# An antibody Fv against a TfoX N-terminal domain

The binder covers a surface made mostly of loops, where methionines, phenylalanines and prolines lie among a few charged side chains. That surface belongs to a TfoX N-terminal domain-containing protein from Chloroflexota. Every structure here is computed, and each reported effect comes from a model's assessment of the interface rather than from measurement.

Target sequence: MPEMPKFTKSSAEVVERFRAALDRHAAPDLVLKPMFGYQCAWINGNMATGLFADEWWVRVSEPDRDALLALPGAHPFEPMPGRSMGRYVVLPPDVAAGTADLDAWLTKAFEFTRSMPPKVK

Starting design: VH: QVQLQESGPGLVKPSETLSLTCTVSGGIGSSSILSWIRQPPGKGLEWIGYISVDIPPDYNPSLKSRVTISVDTAKNQFSLNLNSVTAADTAVYYCARLRPVILRSYPRTVVIDVWGQGTPVTVSS VL: DIVMTQSPLSLPVTPGEPASMSCRSSQSLLRSNGYSYLDWYLQKPGQSPQLLIYLVSNRFSGVSDRFSGSGSGTNFTLKISRVEAEDVGVYYCMQASHFPYTFGPGTKVDIK

Backbone model:
């Protein structure tokens, strides 16, 4: 059969980097659970950060979203075409590559998500 | 090879709820994106909404107040409920699968790569 | 909602001859990545629709190279280089650049 465009899996490299970051931020309320078949970290039933193919997104407060979107290479998270998710931002590739800036943004994402009302899933 | 088959009543009275089920051969996985689309007689296609296993469904705003799409992974089925139907809801109803197309740059798109056979529904007294 | 229009609504064709039809959107379909999310579907008589062309110009698996798509922004064209009897049906364009996704009214292709 001719090949069709396929659902792209995250590369092993980005998955390993994502899991290492979760280990650095380990806490009892941080749970790894897939979303769309990609790695995703949840706090009290709310998504905090995750992967979508090789892109790494974070959920942050409105001011932090605006600051992050001002960086070159950041863009809104849009898992379905035409439907961006308001407080979700895809990290610039150089931030996602794992520097001190990455952990600062993850801290902001986890702090924001912990401030949200819990959801039961 | 995935196949989709709609089932449900072909006749519904006005003001009642239209309920349809789509059975997905091959099963419904965490990466599945499933949709309902309808076609009124002699007219074009109208997109109703989509669902995936892990996130809430998203609906055409024109129908959002009346529509519910849900999934049952244990039964390999997803469903459509459309409340308070009128003659305007008479159509052939299709279930469909969306396949992601990942592009070199964001954002991605989807295509409708598998359609069910369609089930005609008439809303009549 | 993005309104999609198609012309002609009825297109009589002669086998062996070329055919052309157009699709227009009420807003640009061009996304920030340089793609327009415009697809073409064919619904043959008595059948469900089937994907023909995606992202303006990419033929879906198994689609004859007699079909080609072009355009950008708000104006898109589907061409059949040599019409065959099996090409009879209704051709729909659909946009996925903006939610909700919307279809055009269709171009009905019939043999003269």
């Amino acid at each position: 059969m001719p090949e069709m465009p396929k659902f792209t899996k995250s590369s092993a490299e980005v998955v390993e980097r994502f899991r290492a970051a979760l280990d650095r931020h380990a806490a009892p309320d941080l749970v790894l659970k897939p979303m769309f078949g990609y790695q995703c970290a949840w706090i009290n039933g709310n998504m905090a950060t995750g992967l979508f193919a090789d892109e790494w997104w974070v959920r942050v407060s409105e001011p932090d979203r605006d600051a992050l979107l001002a960086l070159p290479g950041a863009h809104p998270f849009e898992p379905m075409p035409g439907r961006s998710m308001g407080r979700y931002v895809v990290l610039p590739p150089d931030v996602a590559a794992g520097t001190a800036d990455l952990d600062a943004w993850l801290t902001k994402a986890f702090e924001f998500t912990r401030s949200m009302p819990p959801k039961v899933k | 090879q995935v196949q989709l088959q709609e089932s449900g009543p072909g006749l519904v009275k006005p003001s009642e709820t239209l309920s349809l089920t789509c059975t997905v051969s091959g099963g419904i996985g965490s990466s599945s994106i499933l949709s309902w689309i309808r076609q009124p007689p002699g007219k074009g296609l109208e997109w109703i909404g989509y669902i995936s296993v892990d996130i809430p469904p998203d609906y055409n705003p024109s129908l959002k107040s009346r529509v519910t799409i849900s999934v049952d992974t244990a039964k390999n089925q997803f469903s459509l409920n459309l409340n308070s139907v009128t003659a305007a809801d008479t159509a052939v109803y299709y279930c469909a699968r969306l396949r992601p197309v990942i592009l070199r740059s964001y954002p991605r798109t989807v295509v409708i790569d598998v359609w069910g056979q369609g089930t005609p529904v008439t809303v009549s007294s | 909602d993005i309104v999609m229009t198609q012309s002609p609504l009825s297109l009589p064709v002669t086998p062996g001859e070329p055919a052309s039809m157009s699709c227009r959107s009420s807003q640009s379909l061009l996304r920030s990545n340089g793609y327009s999310y415009l697809d073409w579907y064919l619904q043959k008589p008595g059948q469900s629709p089937q994907l023909l062309i995606y992202l303006v110009s990419n033929r879906f698996s198994g689609v004859s190279d007699r079909f080609s798509g072009s355009g950008s922004g708000t104006n898109f064209t589907l061409k059949i280089s040599r019409v065959e009897a099996e090409d009879v049906g209704v051709y729909y364009c659909m946009q996925a650049s903006h939610f909700p996704y919307t279809f055009g009214p269709g171009t009905k292709v019939d043999i003269k």

Binder residues are labelled VH or VL and numbered sequentially along each chain, without an antibody numbering scheme. At the start, CDR-H1 and CDR-H2 gather around target F36, CDR-H3 reaches from target P5 across F52 to E78, and CDR-L3 meets target P81 and R83. Each candidate is made from the running best, initially the starting design, and compared with it.

## CDR-H3 and CDR-H2

Does VH L98I damage the interface?

Prediction: Yes, binding likely suffers. The leucine at the base of CDR-H3 only grazes target M80, and isoleucine has no stable contact. Elsewhere, VH S30 and I102 gain hydrogen bonds and VH P100 meets target F52, while VH I55 loses target M35. Branching nearer the backbone may reposition the loops, but the contacts do not clearly explain the loss.

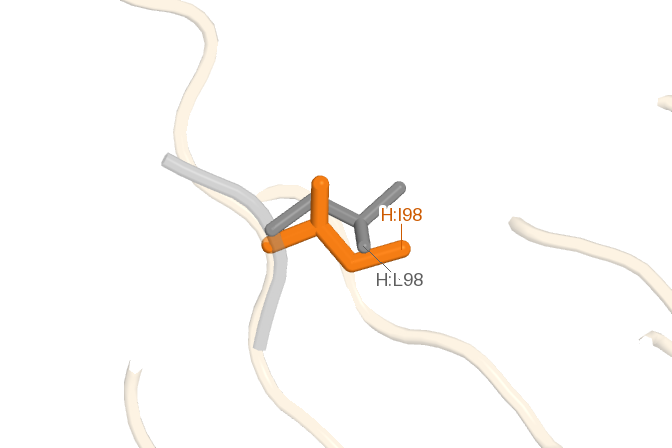
VH L98I is shown with the old binder laid onto the new pose and no target residue near enough to draw; close-ups colour old side chains gray, new ones orange and target residues blue. The close-ups each come from a single predicted structure, whose polar contacts are dashed; the text follows the consensus of the predictions, so the two can differ.

What's the likely effect of VH D54W/I102Y?

Prediction: Likely a loss in binding. VH D54 rests against target M35 and hydrogen-bonds to the backbone of target F36, while VH I102 skims target K6 and T8. With two large aromatics in their place, the binder cannot be placed reliably. Crowding or loss of the hydrogen bond could be responsible.

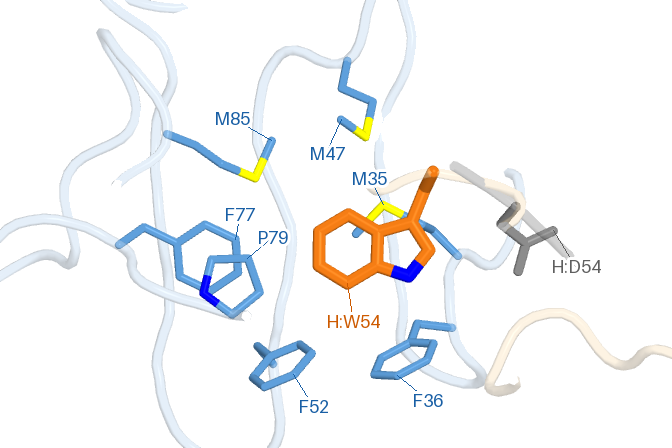
VH D54W is shown with target M35, F36, M47, F52, F77, P79 and M85.

Is it true that VH Y106G/R108H would impair recognition of the target?

Prediction: Not true; recognition stays about steady. Glycine gives up the tyrosine's contacts with target E55, H75 and E78, including a hydrogen bond to the E78 backbone. Histidine keeps the arginine's contact with target F52, adds P79, and hydrogen-bonds to the backbone of target E78 and P79. One CDR-H3 mutation may offset the other, and the pair is not kept.

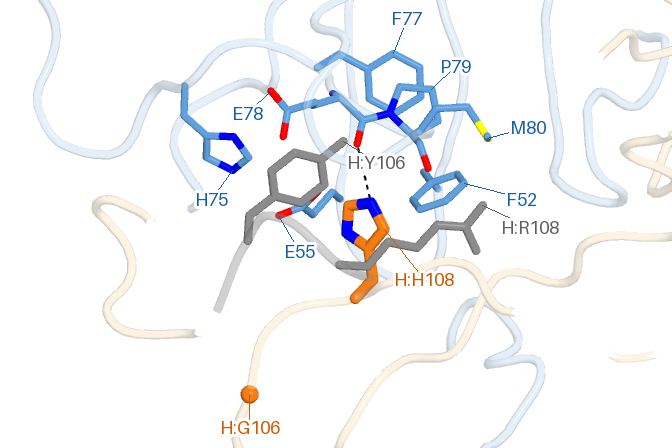
VH Y106G/R108H appears with nearby target residues, including F52, E55, H75, E78 and P79.

## CDR-H1 and the flanks of CDR-H3

Does VH S30D leave binding better or worse than in the running best?

Prediction: Much worse. The CDR-H1 serine lightly touches target F36 and G37, and with aspartate no dependable binding arrangement emerges. A negative charge may be poorly accommodated beside this loop's backbone carbonyls.

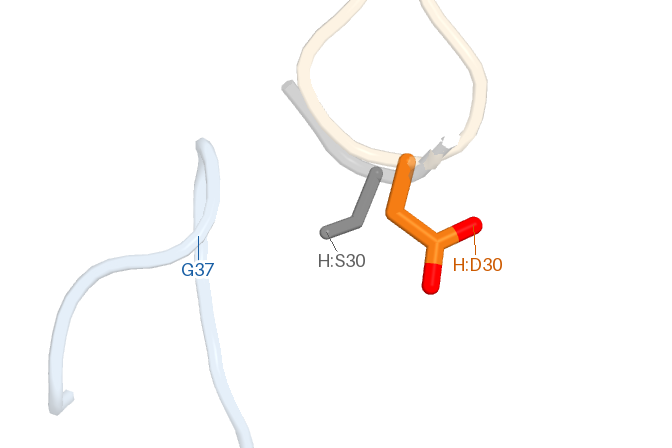
VH S30D, laid onto the earlier design's pose, is shown beside target G37.

Is binding lower or higher after VH S30F/R108L?

Prediction: Lower. Phenylalanine makes more contact than the serine, lying against target P34, F36 and G37 with a backbone hydrogen bond to F36. Leucine retains the arginine's contact with target F52, while VH I55 trades target M35 for M85. The added packing may come at a cost to neighbouring CDR-H2, though neither mutation can be singled out.

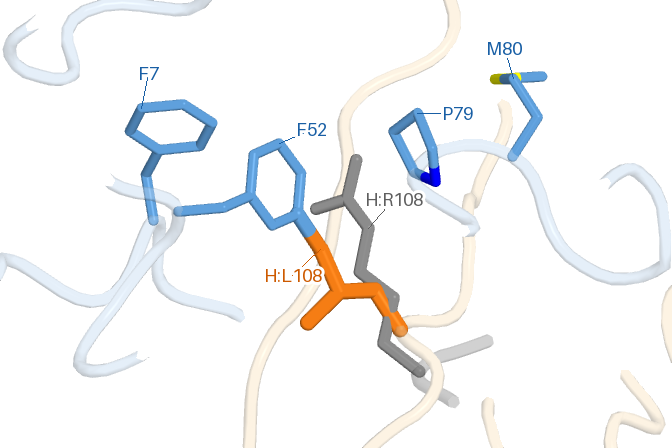
VH R108L is shown with target F7, F52, P79 and M80.

Would VH L98I/R99E harm the interface?

Prediction: No, binding likely holds. Here isoleucine settles against target M80, which the leucine only brushes. The arginine's faint contacts with target M4 and P5 become equally faint glutamate contacts with P5 and K6. Since VH L98I alone fares worse, glutamate appears to compensate, perhaps through attraction to the lysine. The running best is unchanged.

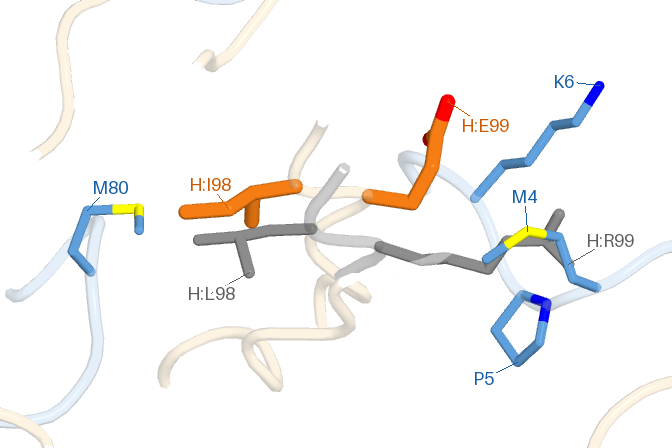
VH L98I/R99E appears alongside target M4, P5, K6 and M80.

What is VH R108F likely to do?

Prediction: Likely no real change in binding. Arginine and phenylalanine both lie against target F52, which suggests that the positive charge is dispensable and that a phenyl ring offers no advantage. The mutation is not carried forward.

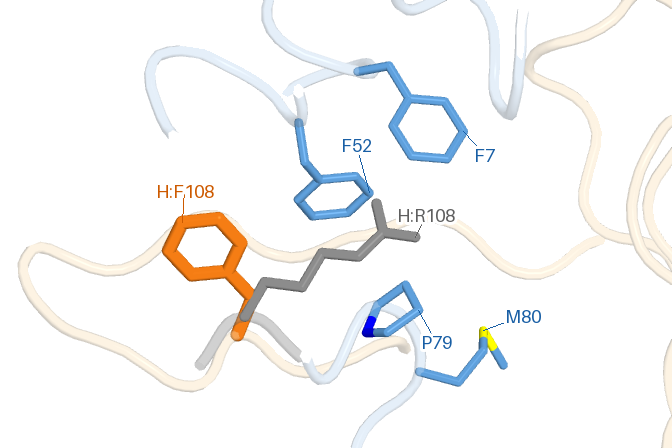
Target F7, F52, P79 and M80 are drawn around VH R108F.

## CDR-L3 and the heavy-chain loops around target F36 and M80

Is it true that VL F99D/Y101L would weaken recognition?

Prediction: True, recognition would be severely impaired. In CDR-L3, VL F99 lies against target R83, while VL Y101 contacts target P81 and hydrogen-bonds to its backbone. Without these rings, the binder's placement is uncertain. Aromatic faces suit both arginine and proline, so the loss plausibly reflects packing that aspartate and leucine cannot replace.

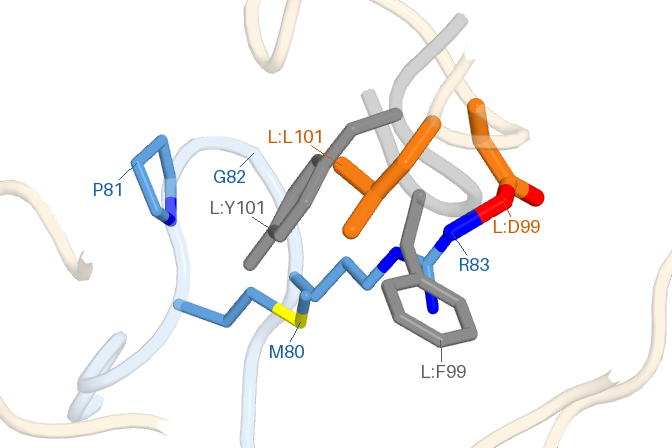
VL F99D/Y101L is shown with target M80, P81, G82 and R83.

Does the binder fare better or worse with VH S30D/S31A/R108H?

Prediction: Worse. The binder shifts, and aspartate grazes target K33 and P34 where serine grazed F36 and G37. VH position 31 moves from target F7 to F36, while histidine keeps target F52 and adds hydrogen bonds to the E78 and P79 backbone. VH I55 gains target M85 but loses both M35 and F36, which may outweigh those bonds.

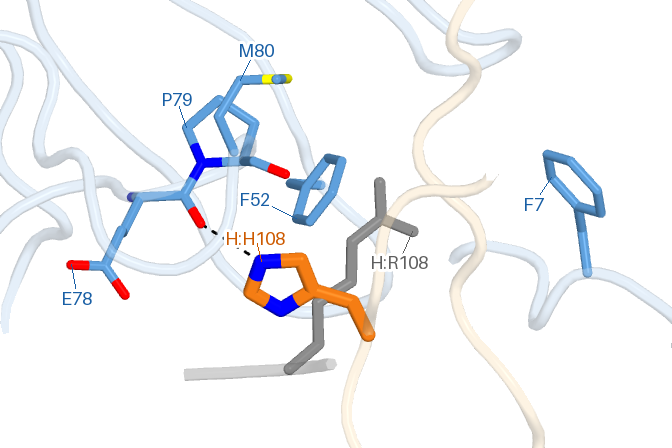
VH R108H is shown with target F7, F52, E78, P79 and M80.

Is binding lower or higher with VH S52W/I55Y/Y106L?

Prediction: Far lower. In the running best, VH S52 and I55 sit against target F36, with the isoleucine also reaching M35, and VH Y106 holds target E55, H75 and E78. The candidate has no trustworthy docked structure. Two larger rings may overfill the CDR-H2 contact, and leucine lacks the tyrosine's hydroxyl, but these effects cannot be separated.

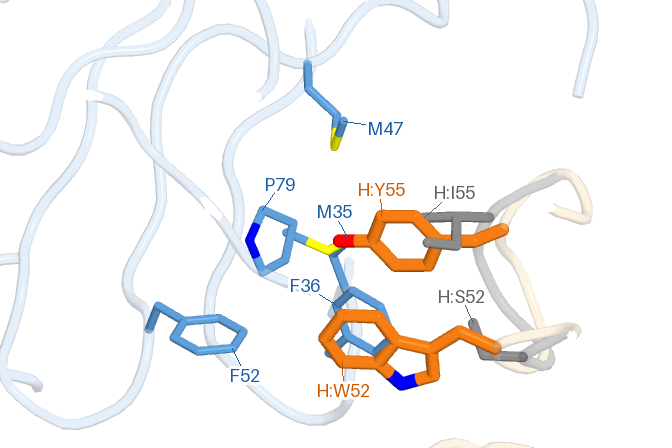
VH S52W/I55Y, laid onto the earlier design's pose, appears with target M35, F36, M47, F52 and P79.

Does VH Y106H damage the interface?

Prediction: Yes, binding likely suffers. Histidine maintains none of the tyrosine's contacts with target E55, H75 and E78, and the binder shifts. The shorter ring probably cannot reach the target E78 backbone. Unlike in the glycine candidate, there is no VH H108 to supply a substitute hydrogen bond.

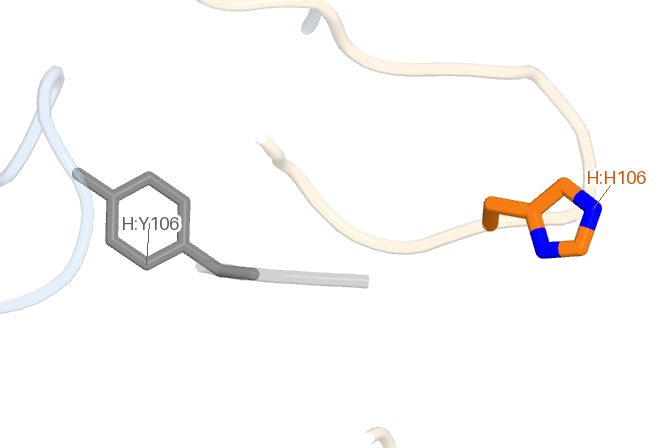
VH Y106H is shown with the old binder laid onto the new pose and no target residue in drawing range.

What's the likely effect of VH S31L?

Prediction: Likely a large loss in binding. The serine sits against target F7, and with leucine the model finds no convincing fit. A hydrophobic side chain would ordinarily suit a phenylalanine neighbour, so lack of room is a plausible cause.

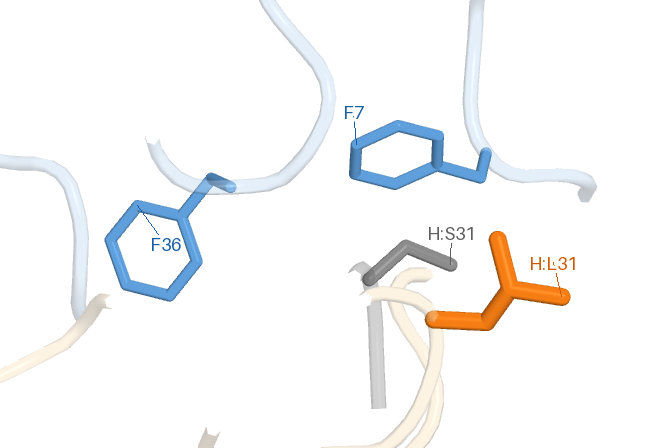
VH S31L, laid onto the earlier design's pose, is shown with target F7 and F36.

Is it true that VH Y50F/L98V would impair recognition?

Prediction: True, recognition would be impaired. Both original residues meet target M80, the tyrosine firmly and the leucine marginally. Removing the hydroxyl and shortening the leucine may loosen the surroundings of that methionine, although the modelled complex is too uncertain to show new contacts.

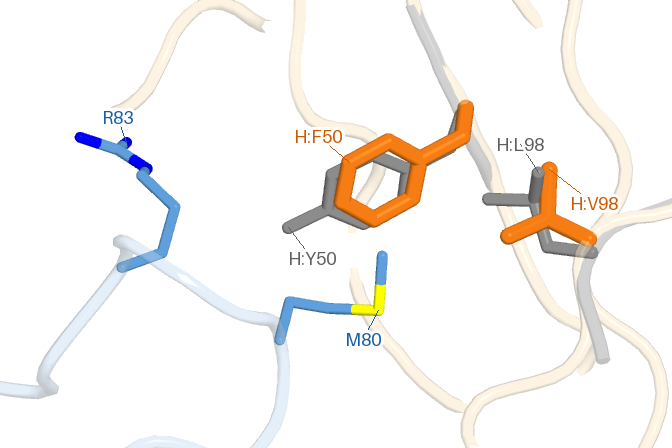
VH Y50F/L98V, laid onto the earlier design's pose, appears with target M80 and R83.

## The target F52 patch and the interface rim

Does VH S31A/R108H leave binding better or worse than in the running best?

Prediction: Better. Alanine keeps the serine's contact with target F7 and adds F36, suggesting that a methyl group suits the space between these rings. Histidine replaces arginine against target F52, and VH I102 gains target A53. Neither mutation is tested alone, and both enter the running best. The earlier candidate with this pair differs only by VH S30D, which again implicates that aspartate.

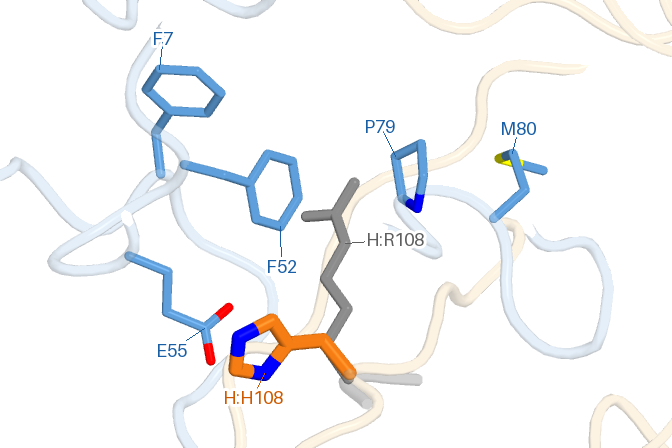
VH R108H is shown with target F7, F52, E55, P79 and M80.

Is binding lower or higher after VH I102M/P107A?

Prediction: Lower. VH I102 now contacts target E3, T8, F52 and A53; methionine keeps only T8 and F52, adding a backbone hydrogen bond with target K6. Alanine loses the proline's contact with target E78. VH Y106 also loses packing against target H75 and E78, and VH L103 leaves target P2. Although VH H108 gains a hydrogen bond, the tip of CDR-H3 may be less well braced without its branched residue and rigid proline.

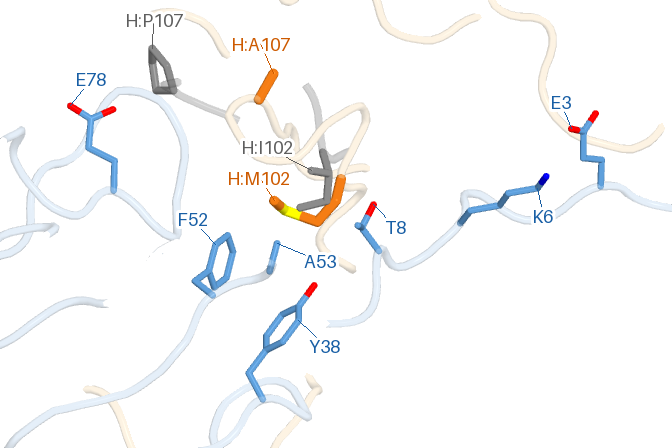
VH I102M/P107A appears with target E3, K6, T8, Y38, F52, A53 and E78.

Does VH P100F together with VL N58K/F99W damage the interface?

Prediction: No, it likely benefits binding greatly. VH P100 only skims target K6 and F52, whereas phenylalanine nestles among target F36, F52, P79 and M80. VL W99 keeps an aromatic face against target R83, and VL K58 loses the asparagine's slight contact with target M1 and P2.

The binder shifts, giving up a few packing contacts, while VH D54 meets target K33 and VH H108 hydrogen-bonds to the backbone of target E78 and P79. Filling the hydrophobic patch is a plausible explanation, but no candidate isolates it. All three mutations join the running best.

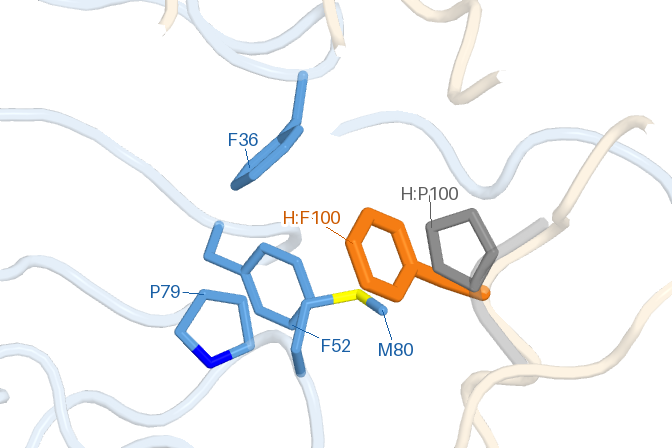
VH P100F is shown among target F36, F52, P79 and M80.

What effect is VH G29N likely to have?

Prediction: Likely a gain in binding. Neither glycine nor asparagine at this CDR-H1 position makes lasting contact with the target. The new contacts lie elsewhere: VL F60 meets target E3, and VL S61 forms a backbone hydrogen bond with it. Asparagine might restrain the loop, but the local contacts do not explain the gain. The mutation is kept.

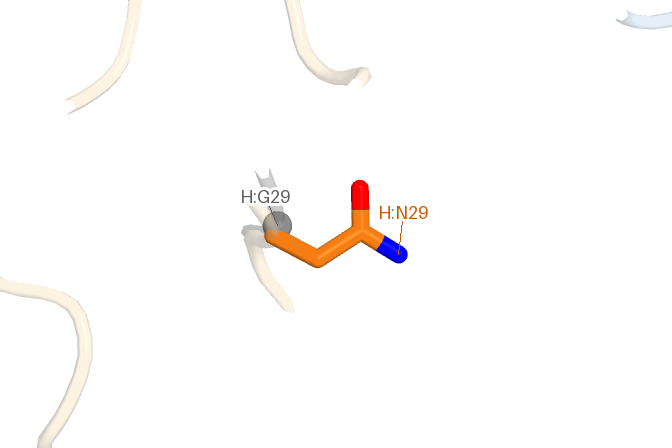
VH G29N is shown with no target residue close enough to draw.

## The whole interface

The overall best carries VH G29N/S31A/P100F/R108H and VL N58K/F99W, and is predicted to bind far better than the starting design.

Final design: VH: QVQLQESGPGLVKPSETLSLTCTVSGGINSASILSWIRQPPGKGLEWIGYISVDIPPDYNPSLKSRVTISVDTAKNQFSLNLNSVTAADTAVYYCARLRFVILRSYPHTVVIDVWGQGTPVTVSS VL: DIVMTQSPLSLPVTPGEPASMSCRSSQSLLRSNGYSYLDWYLQKPGQSPQLLIYLVSKRFSGVSDRFSGSGSGTNFTLKISRVEAEDVGVYYCMQASHWPYTFGPGTKVDIK

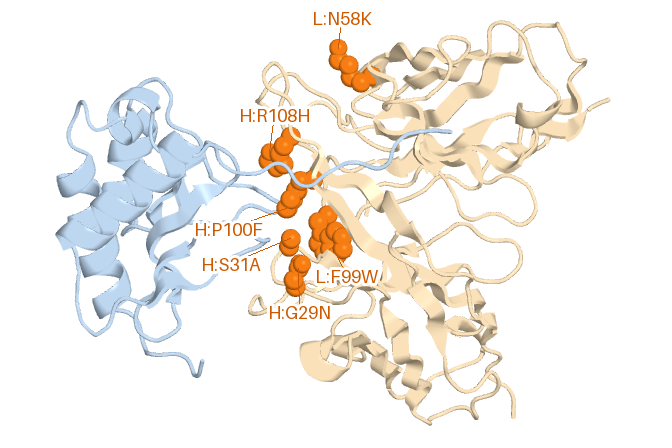
The final complex shows the target in pale blue, the binder in pale orange and the side chains that differ from the start as orange spheres.

What does this target want from a binder?

The predictions favor hydrophobic cover for target F36, F52, P79 and M80, with aromatic VH F100 at the centre and VH I33, Y50, I102 and V110 around it. They favor a small residue at VH 31 beside target F7. VH 108 tolerates several side chains against target F52, with histidine also able to bond to the E78 and P79 backbone. On the light chain, the favored design keeps aromatics at VL 99 and 101 against target R83 and P81. Salt bridges join VH D58 to target R83 and VL R31 to target E78, though no candidate tests them.

The predictions argue against aspartate at VH 30, leucine at VH 31, and VH L98I or Y106H on their own in the starting design. With less certainty about individual positions, they also disfavor adding bulky rings to CDR-H2, replacing VH I102 and P107 together, and stripping the aromatics from CDR-L3.